User: The target is a nuclear transport factor 2 family protein from an unclassified Caulobacter, possibly one domain of it: MTLCLPEFIHRYFAAEAAGNSAELAATFAPDGAVRDEGRDIRGAAAIAAWIDAAKARYGNTTEPLRTFEAGGRIHVIARVTGNFPGSPIELDHRFTQSRLGITSLEIG

The starting binder is a nanobody: EVKLVESGGGLVQPGGSLRLSCAASGSIFRLNIMGWYRQTPGKQRDLVADISTDGTTRYGDSVKGRFTISRDNTKNTVYLQMNSLKPEDTAVYYCYGRGSFPRAYWGQGTQVTVSS

Modelled complex:
Amino acid sequence: MTLCLPEFIHRYFAAEAAGNSAELAATFAPDGAVRDEGRDIRGAAAIAAWIDAAKARYGNTTEPLRTFEAGGRIHVIARVTGNFPGSPIELDHRFTQSRLGITSLEIG
Amino acid sequence: EVKLVESGGGLVQPGGSLRLSCAASGSIFRLNIMGWYRQTPGKQRDLVADISTDGTTRYGDSVKGRFTISRDNTKNTVYLQMNSLKPEDTAVYYCYGRGSFPRAYWGQGTQVTVSS
Repeated sequence: MTLCLPEFIHRYFAAEAAGNSAELAATFAPDGAVRDEGRDIRGAAAIAAWIDAAKARYGNTTEPLRTFEAGGRIHVIARVTGNFPGSPIELDHRFTQSRLGITSLEIG
Repeated sequence: EVKLVESGGGLVQPGGSLRLSCAASGSIFRLNIMGWYRQTPGKQRDLVADISTDGTTRYGDSVKGRFTISRDNTKNTVYLQMNSLKPEDTAVYYCYGRGSFPRAYWGQGTQVTVSS
């Protein structure tokens, strides 16, 4: 990966690429959450289950393309490819973080 | 499943204003992010604006300061106020919403024409 990303966010995408949902979940701070379907998904087990469910259903893979900061968030535009209508799609991964890890992720 | 219905497009003179609306309906739940893309013939769809459930907004560079996005989470509706319209704003405007990762939903589009 050639993008300059904060360490936890770099690890998030590396773990996603490796299919390692436990390591992906470990990049989140203890109070960290993924926002999906209008709700927060909190805790390592739930976050790992969230990405596992998507990959099981869609076989999705993610390629980070570019990054910028806006609105107090770190944005990573990534190409998501998988077995879903409209694939491939570029999605904005909007992160916040603390010293302890990723505090929020919303993908849009 | 999820259906997005746009309204508010039309013909306007340069310098004029339009307000677009998009209502989401279906079996669910609030979409994470709602927004607008626009497309001219032969080009890719370009982001105009989007807004998350917590009110965080993003705007394309060419519309900053002229367009304002807002949403009513209780109605699953997003609005785009377009002021100071220019001929280059002429396009089909598509509502979109983000469902379960990685799914996205699109409206059928509404034509906006800015002509003098």

Where does it sit?

Reply: Its CDR3 loop lies against target Trp50, Tyr58, Val80 and Leu91, while CDR1 meets target Glu37 and Glu106, and CDR2 faces target Arg73 and Arg94. Numbering is sequential along each chain, with no antibody scheme. All structures and outcomes here come from prediction, not measurement.

User: The first trial makes Arg58Ser and Pro102Ile in the binder. What happens?

Reply: Arg58 forms a salt bridge with target Asp92, and Pro102 rests on target Tyr58, Val80 and Phe84. Computed binding goes down. No reliable pose emerges, and either substitution could be responsible.

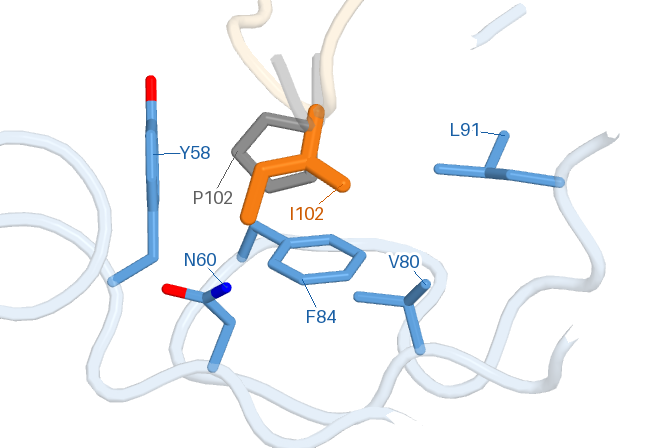
Pro102Ile, old side chain gray and new orange, with target residues including Tyr58, Val80 and Phe84 in blue. Here and below, any dashes link polar atoms that lie close in one sampled model; the text follows the consensus of the predictions, so the two can differ.

User: What about Ile33Pro with Thr56Leu?

Reply: Ile33 contacts target Glu106 and Gly108, while Thr56 grazes target Arg73. This is a better predicted binder and becomes the baseline, the design that trials build on until it is beaten. Pro33 keeps those contacts, Leu56 lies against target Gly71 and Arg73, and binder Thr53 gains a hydrogen bond to target Glu106. A stiffer CDR1, added packing or both may help.

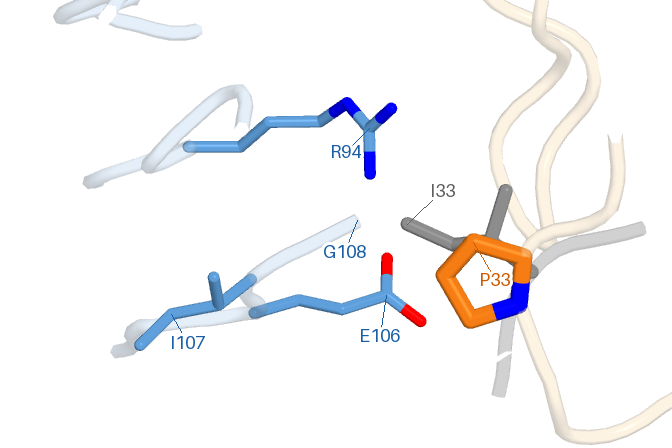
Ile33Pro beside target Glu106 and Gly108.

User: And Gly99Leu?

Reply: Gly99 only brushes target Asp36 and Glu37. The variant is a poorer predicted binder, without a dependable pose. The loop may need glycine's small size or flexibility.

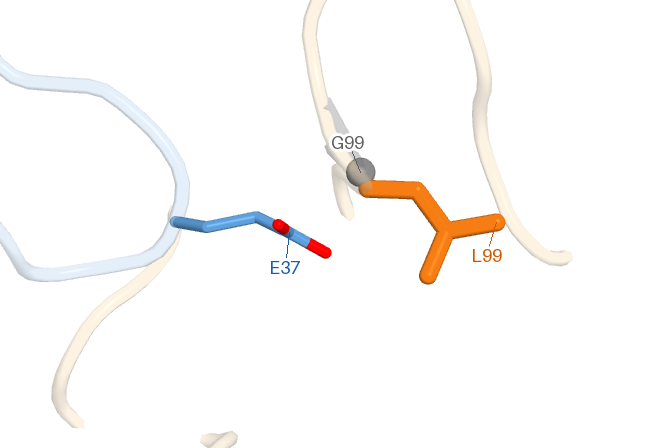
Gly99Leu beside target Glu37.

User: How do Leu31Arg and Pro102Asn fare?

Reply: Leu31 touches target Gly38, and Pro102 meets target Tyr58, Asn60 and Phe84. Computed binding drops sharply, leaving the pose uncertain. Both substitutions put polar groups where nonpolar ones pack, a plausible cost.

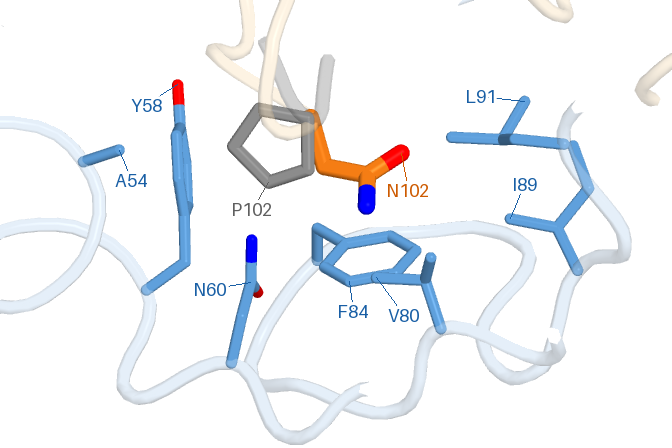
Pro102Asn among target Tyr58, Asn60 and Phe84.

User: What of Thr53Ser with Phe101Tyr?

Reply: Thr53 hydrogen-bonds to target Glu106, and Phe101 nestles among target Trp50, Ala54, Val80, Leu91 and Ile107. Computed binding goes up, making this the baseline. Ser53 bonds to target Arg35 as well as Glu106. Tyr101 still touches target Trp50, Ala54 and Ile107 and adds a hydrogen bond to target Asn60. Either new polar contact could contribute.

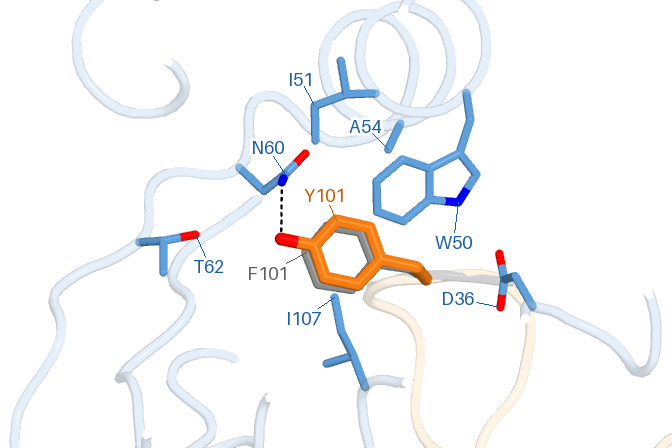
Phe101Tyr among target Trp50, Ala54 and Asn60.

User: Pro102Leu alone?

Reply: Pro102 sits against target Tyr58, Asn60, Val80 and Phe84. Leucine makes a much poorer predicted binder that cannot be placed reliably. Since leucine is also nonpolar, proline's compact shape or backbone constraint probably matters.

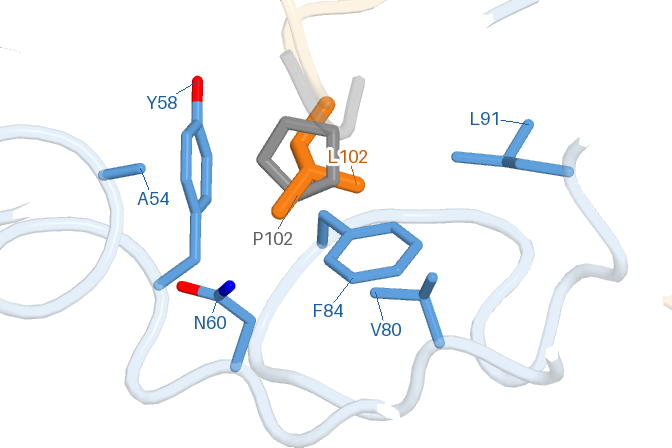
Pro102Leu among target Tyr58, Val80 and Phe84.

User: Tyr101Glu together with Arg103Ser?

Reply: Tyr101 occupies the pocket by target Trp50, and Arg103 leans on target Tyr58 and Pro85. Computed binding falls steeply, and no pose is trustworthy. Burying a carboxylate is probably costly, though shortening Arg103 may also hurt.

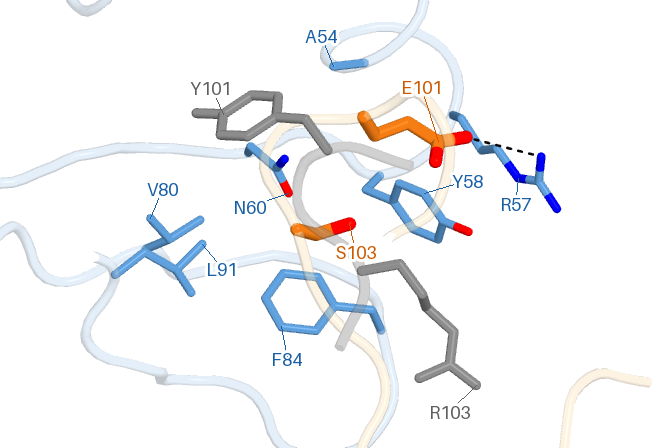
Tyr101Glu and Arg103Ser near target Ala54, Arg57 and Tyr58.

User: What do Ser53Lys and Gly99Ser do?

Reply: Ser53 bonds to target Arg35 and Glu106, while Gly99 skims target Asp36 and Glu37. The pair gives a poorer predicted binder. The nanobody shifts, Lys53 finds no stable partner, and binder Pro33 leaves target Glu106 and Gly108. Losing the hydroxyl at 53 or the flexibility at 99 could explain it.

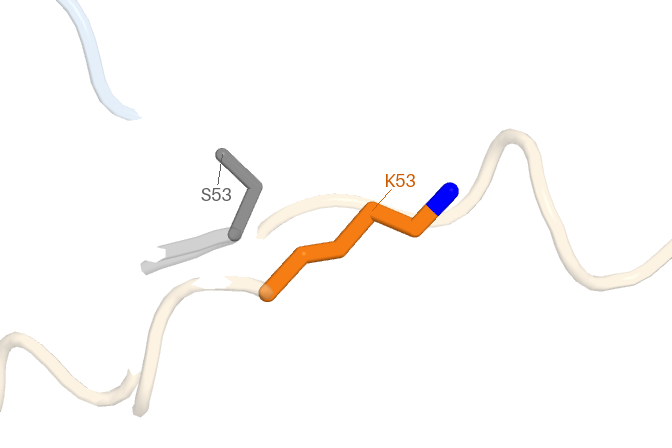
Ser53Lys, with the old binder overlaid on the new pose and no target residue near enough to draw.

User: And Asn32Leu?

Reply: Asn32 makes only glancing contact with target Glu37 and Gly38. Computed binding rises sharply, and this becomes the baseline. Leu32 settles against target Glu37, perhaps suiting the nonpolar stem of its side chain. Binder Tyr37 and Ser52 gain contacts with target Ile89 and Arg94, respectively, while binder Arg58 trades its salt bridge for a hydrogen bond to the backbone of target Glu90.

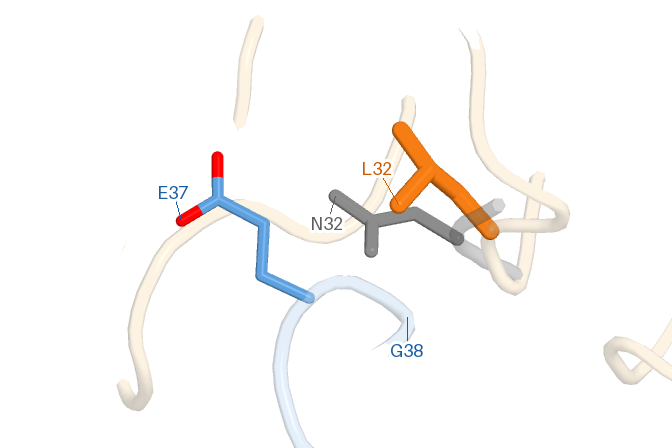
Asn32Leu beside target Glu37 and Gly38.

User: How about Leu56Arg?

Reply: Leu56 lies along target Arg73. The result is a much poorer predicted binder. Arg56 brings a positive charge close to that arginine, suggesting repulsion, and binder Pro33 loses contact with target Glu106.

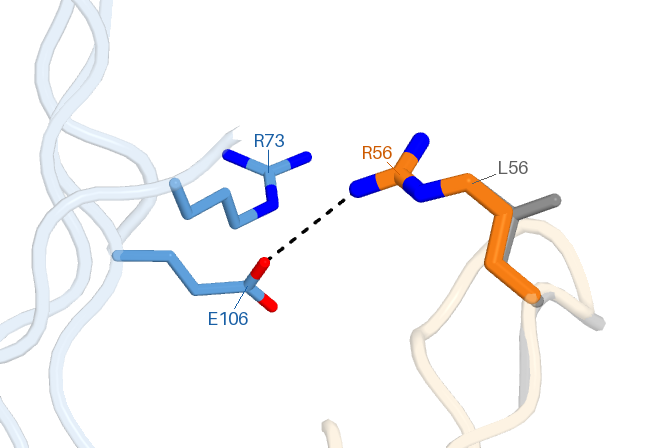
Leu56Arg near target Arg73 and Glu106, with the old binder overlaid on the new pose.

User: Arg98His?

Reply: Arg98 touches target Leu91 and Gly108. Computed binding goes down a long way. His98 keeps both contacts and even bonds to the backbone of target Ile107, so its own contacts do not explain this. Losses elsewhere, including binder Ser100's backbone bond to target Glu37, may matter.

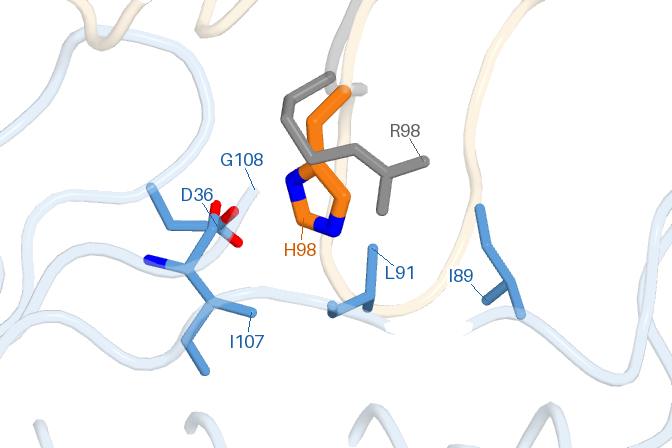
Arg98His near target Leu91, Ile107 and Gly108.

User: What happens with Ser52Pro?

Reply: Ser52 rests against target Arg94. Computed binding falls markedly. Pro52 keeps that contact, but binder Ser53 loses its backbone bond to target Glu106, and binder Leu56 moves from target Arg73 to Ala70. Proline probably distorts CDR2.

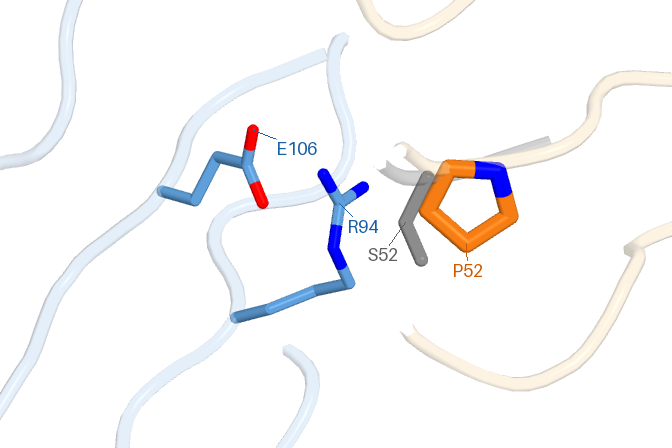
Ser52Pro beside target Arg94 and Glu106.

User: Pro33His with Tyr96Asn?

Reply: Pro33 meets target Glu106 and Gly108, and Tyr96 brushes target Ile89 and Gly108. This is a far poorer predicted binder. The pose moves, and neither new residue holds a steady contact. Histidine may fit badly, though the two effects cannot be separated.

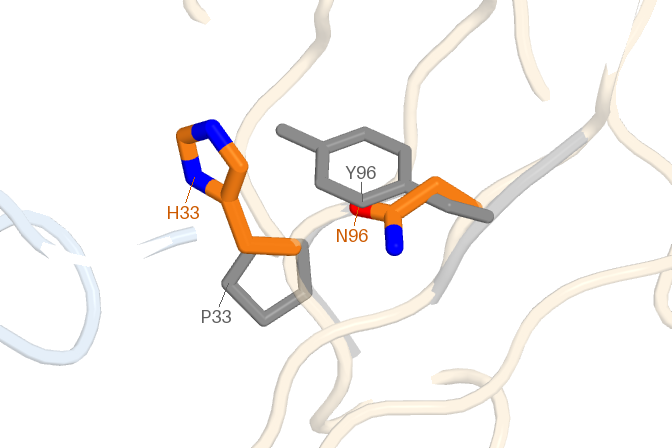
Pro33His and Tyr96Asn, with the old binder overlaid on the new pose and no target residue near enough to draw.

User: And Pro33Glu with Leu56Asn?

Reply: Pro33 sits on target Glu106 and Gly108, and Leu56 on target Arg73. Computed binding drops heavily. In a shifted pose, Glu33 only grazes target Arg35, Glu37 and Gly38, and Asn56 has no stable partner. Repulsion from target Glu106 and lost packing are both plausible.

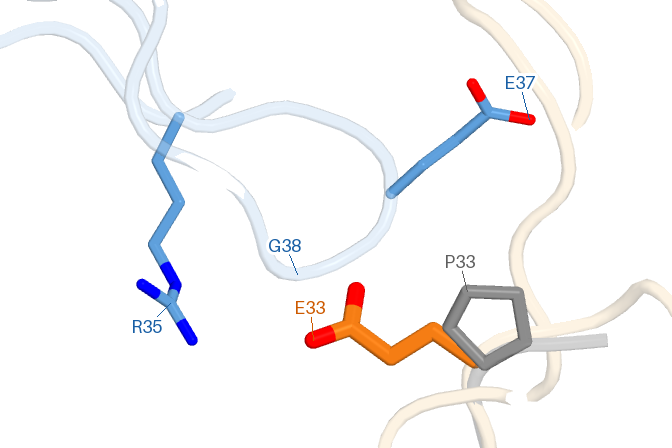
Pro33Glu near target Arg35, Glu37 and Gly38, with the old binder overlaid on the new pose.

User: What about Pro33Thr with Ser52Thr?

Reply: Pro33 contacts target Glu106 and Gly108, and Ser52 contacts target Arg94. The pair makes a much poorer predicted binder. Both threonines hardly reach the target, and binder Ser53 loses its bonds to target Glu106. Branched side chains may disturb a close fit.

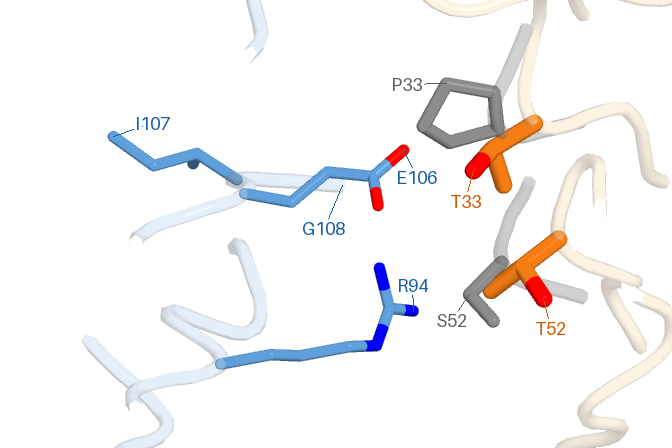
Pro33Thr and Ser52Thr near target Arg94, Glu106 and Gly108.

User: Tyr101Ile?

Reply: Tyr101 lies against target Trp50, Ala54 and Ile107, its backbone bonded to target Asp36. Computed binding plunges, with no convincing pose. Nonpolar character alone seems insufficient, so the pocket probably favors an aromatic ring.

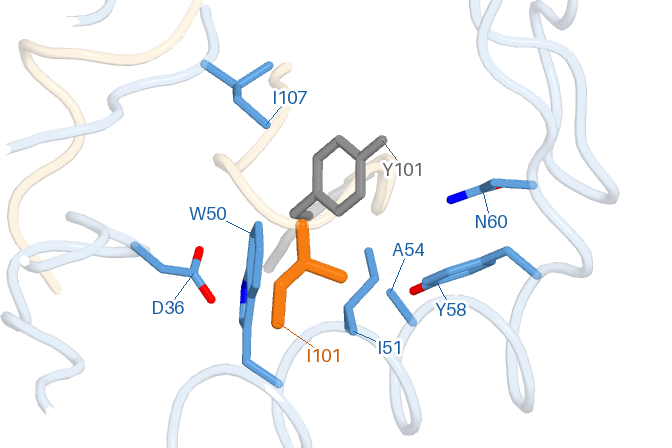
Tyr101Ile among target Trp50, Ala54 and Ile107.

User: How does Ser53Tyr fare?

Reply: Ser53 bonds to target Glu106 through both backbone and side chain. Tyrosine gives a far poorer predicted binder. It presses against target Arg35 and Glu106 without those bonds, probably because it is too bulky to reproduce serine's geometry.

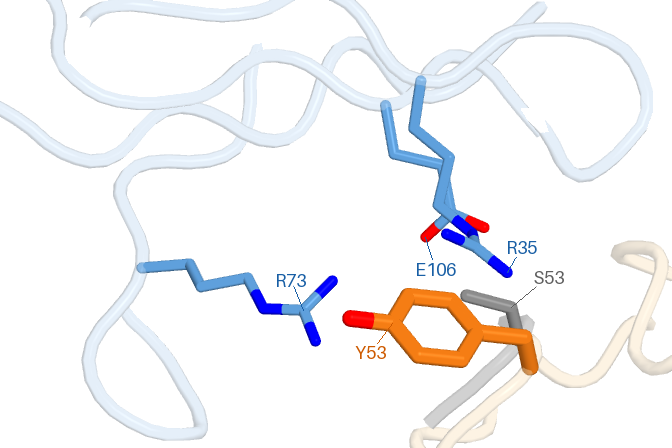
Ser53Tyr near target Arg35, Arg73 and Glu106.

User: And Arg30Lys with Tyr101Phe?

Reply: Arg30 bonds to the backbone of target Glu37 and touches target Gly38, while Tyr101 sits by target Trp50. Computed binding goes down. Lys30 has no steady contact, whereas Phe101 still fills the pocket. That suggests a cost at position 30, but the missing tyrosine hydroxyl could also contribute.

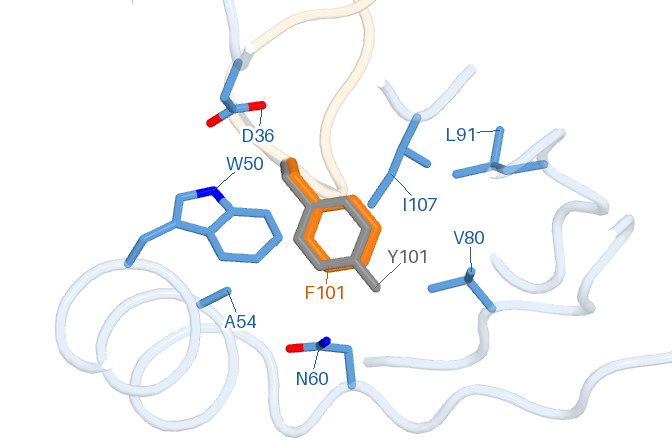
Tyr101Phe among target Trp50, Val80 and Leu91.

User: Which design is best overall?

Reply: The one carrying Asn32Leu, Ile33Pro, Thr53Ser, Thr56Leu and Phe101Tyr, a far better predicted binder than the start: EVKLVESGGGLVQPGGSLRLSCAASGSIFRLLPMGWYRQTPGKQRDLVADISSDGLTRYGDSVKGRFTISRDNTKNTVYLQMNSLKPEDTAVYYCYGRGSYPRAYWGQGTQVTVSS

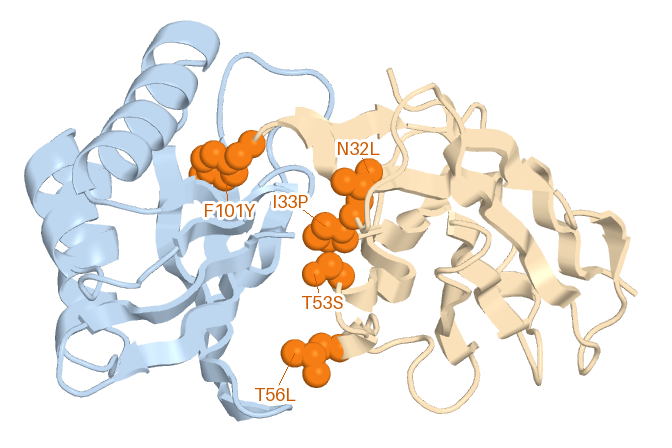
The final complex, target pale blue and binder pale orange, with side chains that differ from the start as orange spheres.

User: What does this target want from a binder?

Reply: In CDR3, the predictions favor an aromatic ring at binder position 101 against target Trp50, proline at 102 against target Tyr58 and Phe84, arginine at 98 and glycine at 99. In CDR1 they favor leucine at 32 against target Glu37, the only gain traced to a single substitution, and proline at 33, though that is only changed in pairs. In CDR2 they favor small serines at 52 and 53, by target Arg94 and Glu106, and leucine at 56 along target Arg73. They disfavor positive charge at binder position 56, bulk at 53 or 99, proline at 52, and loss of the ring at 101 or 102.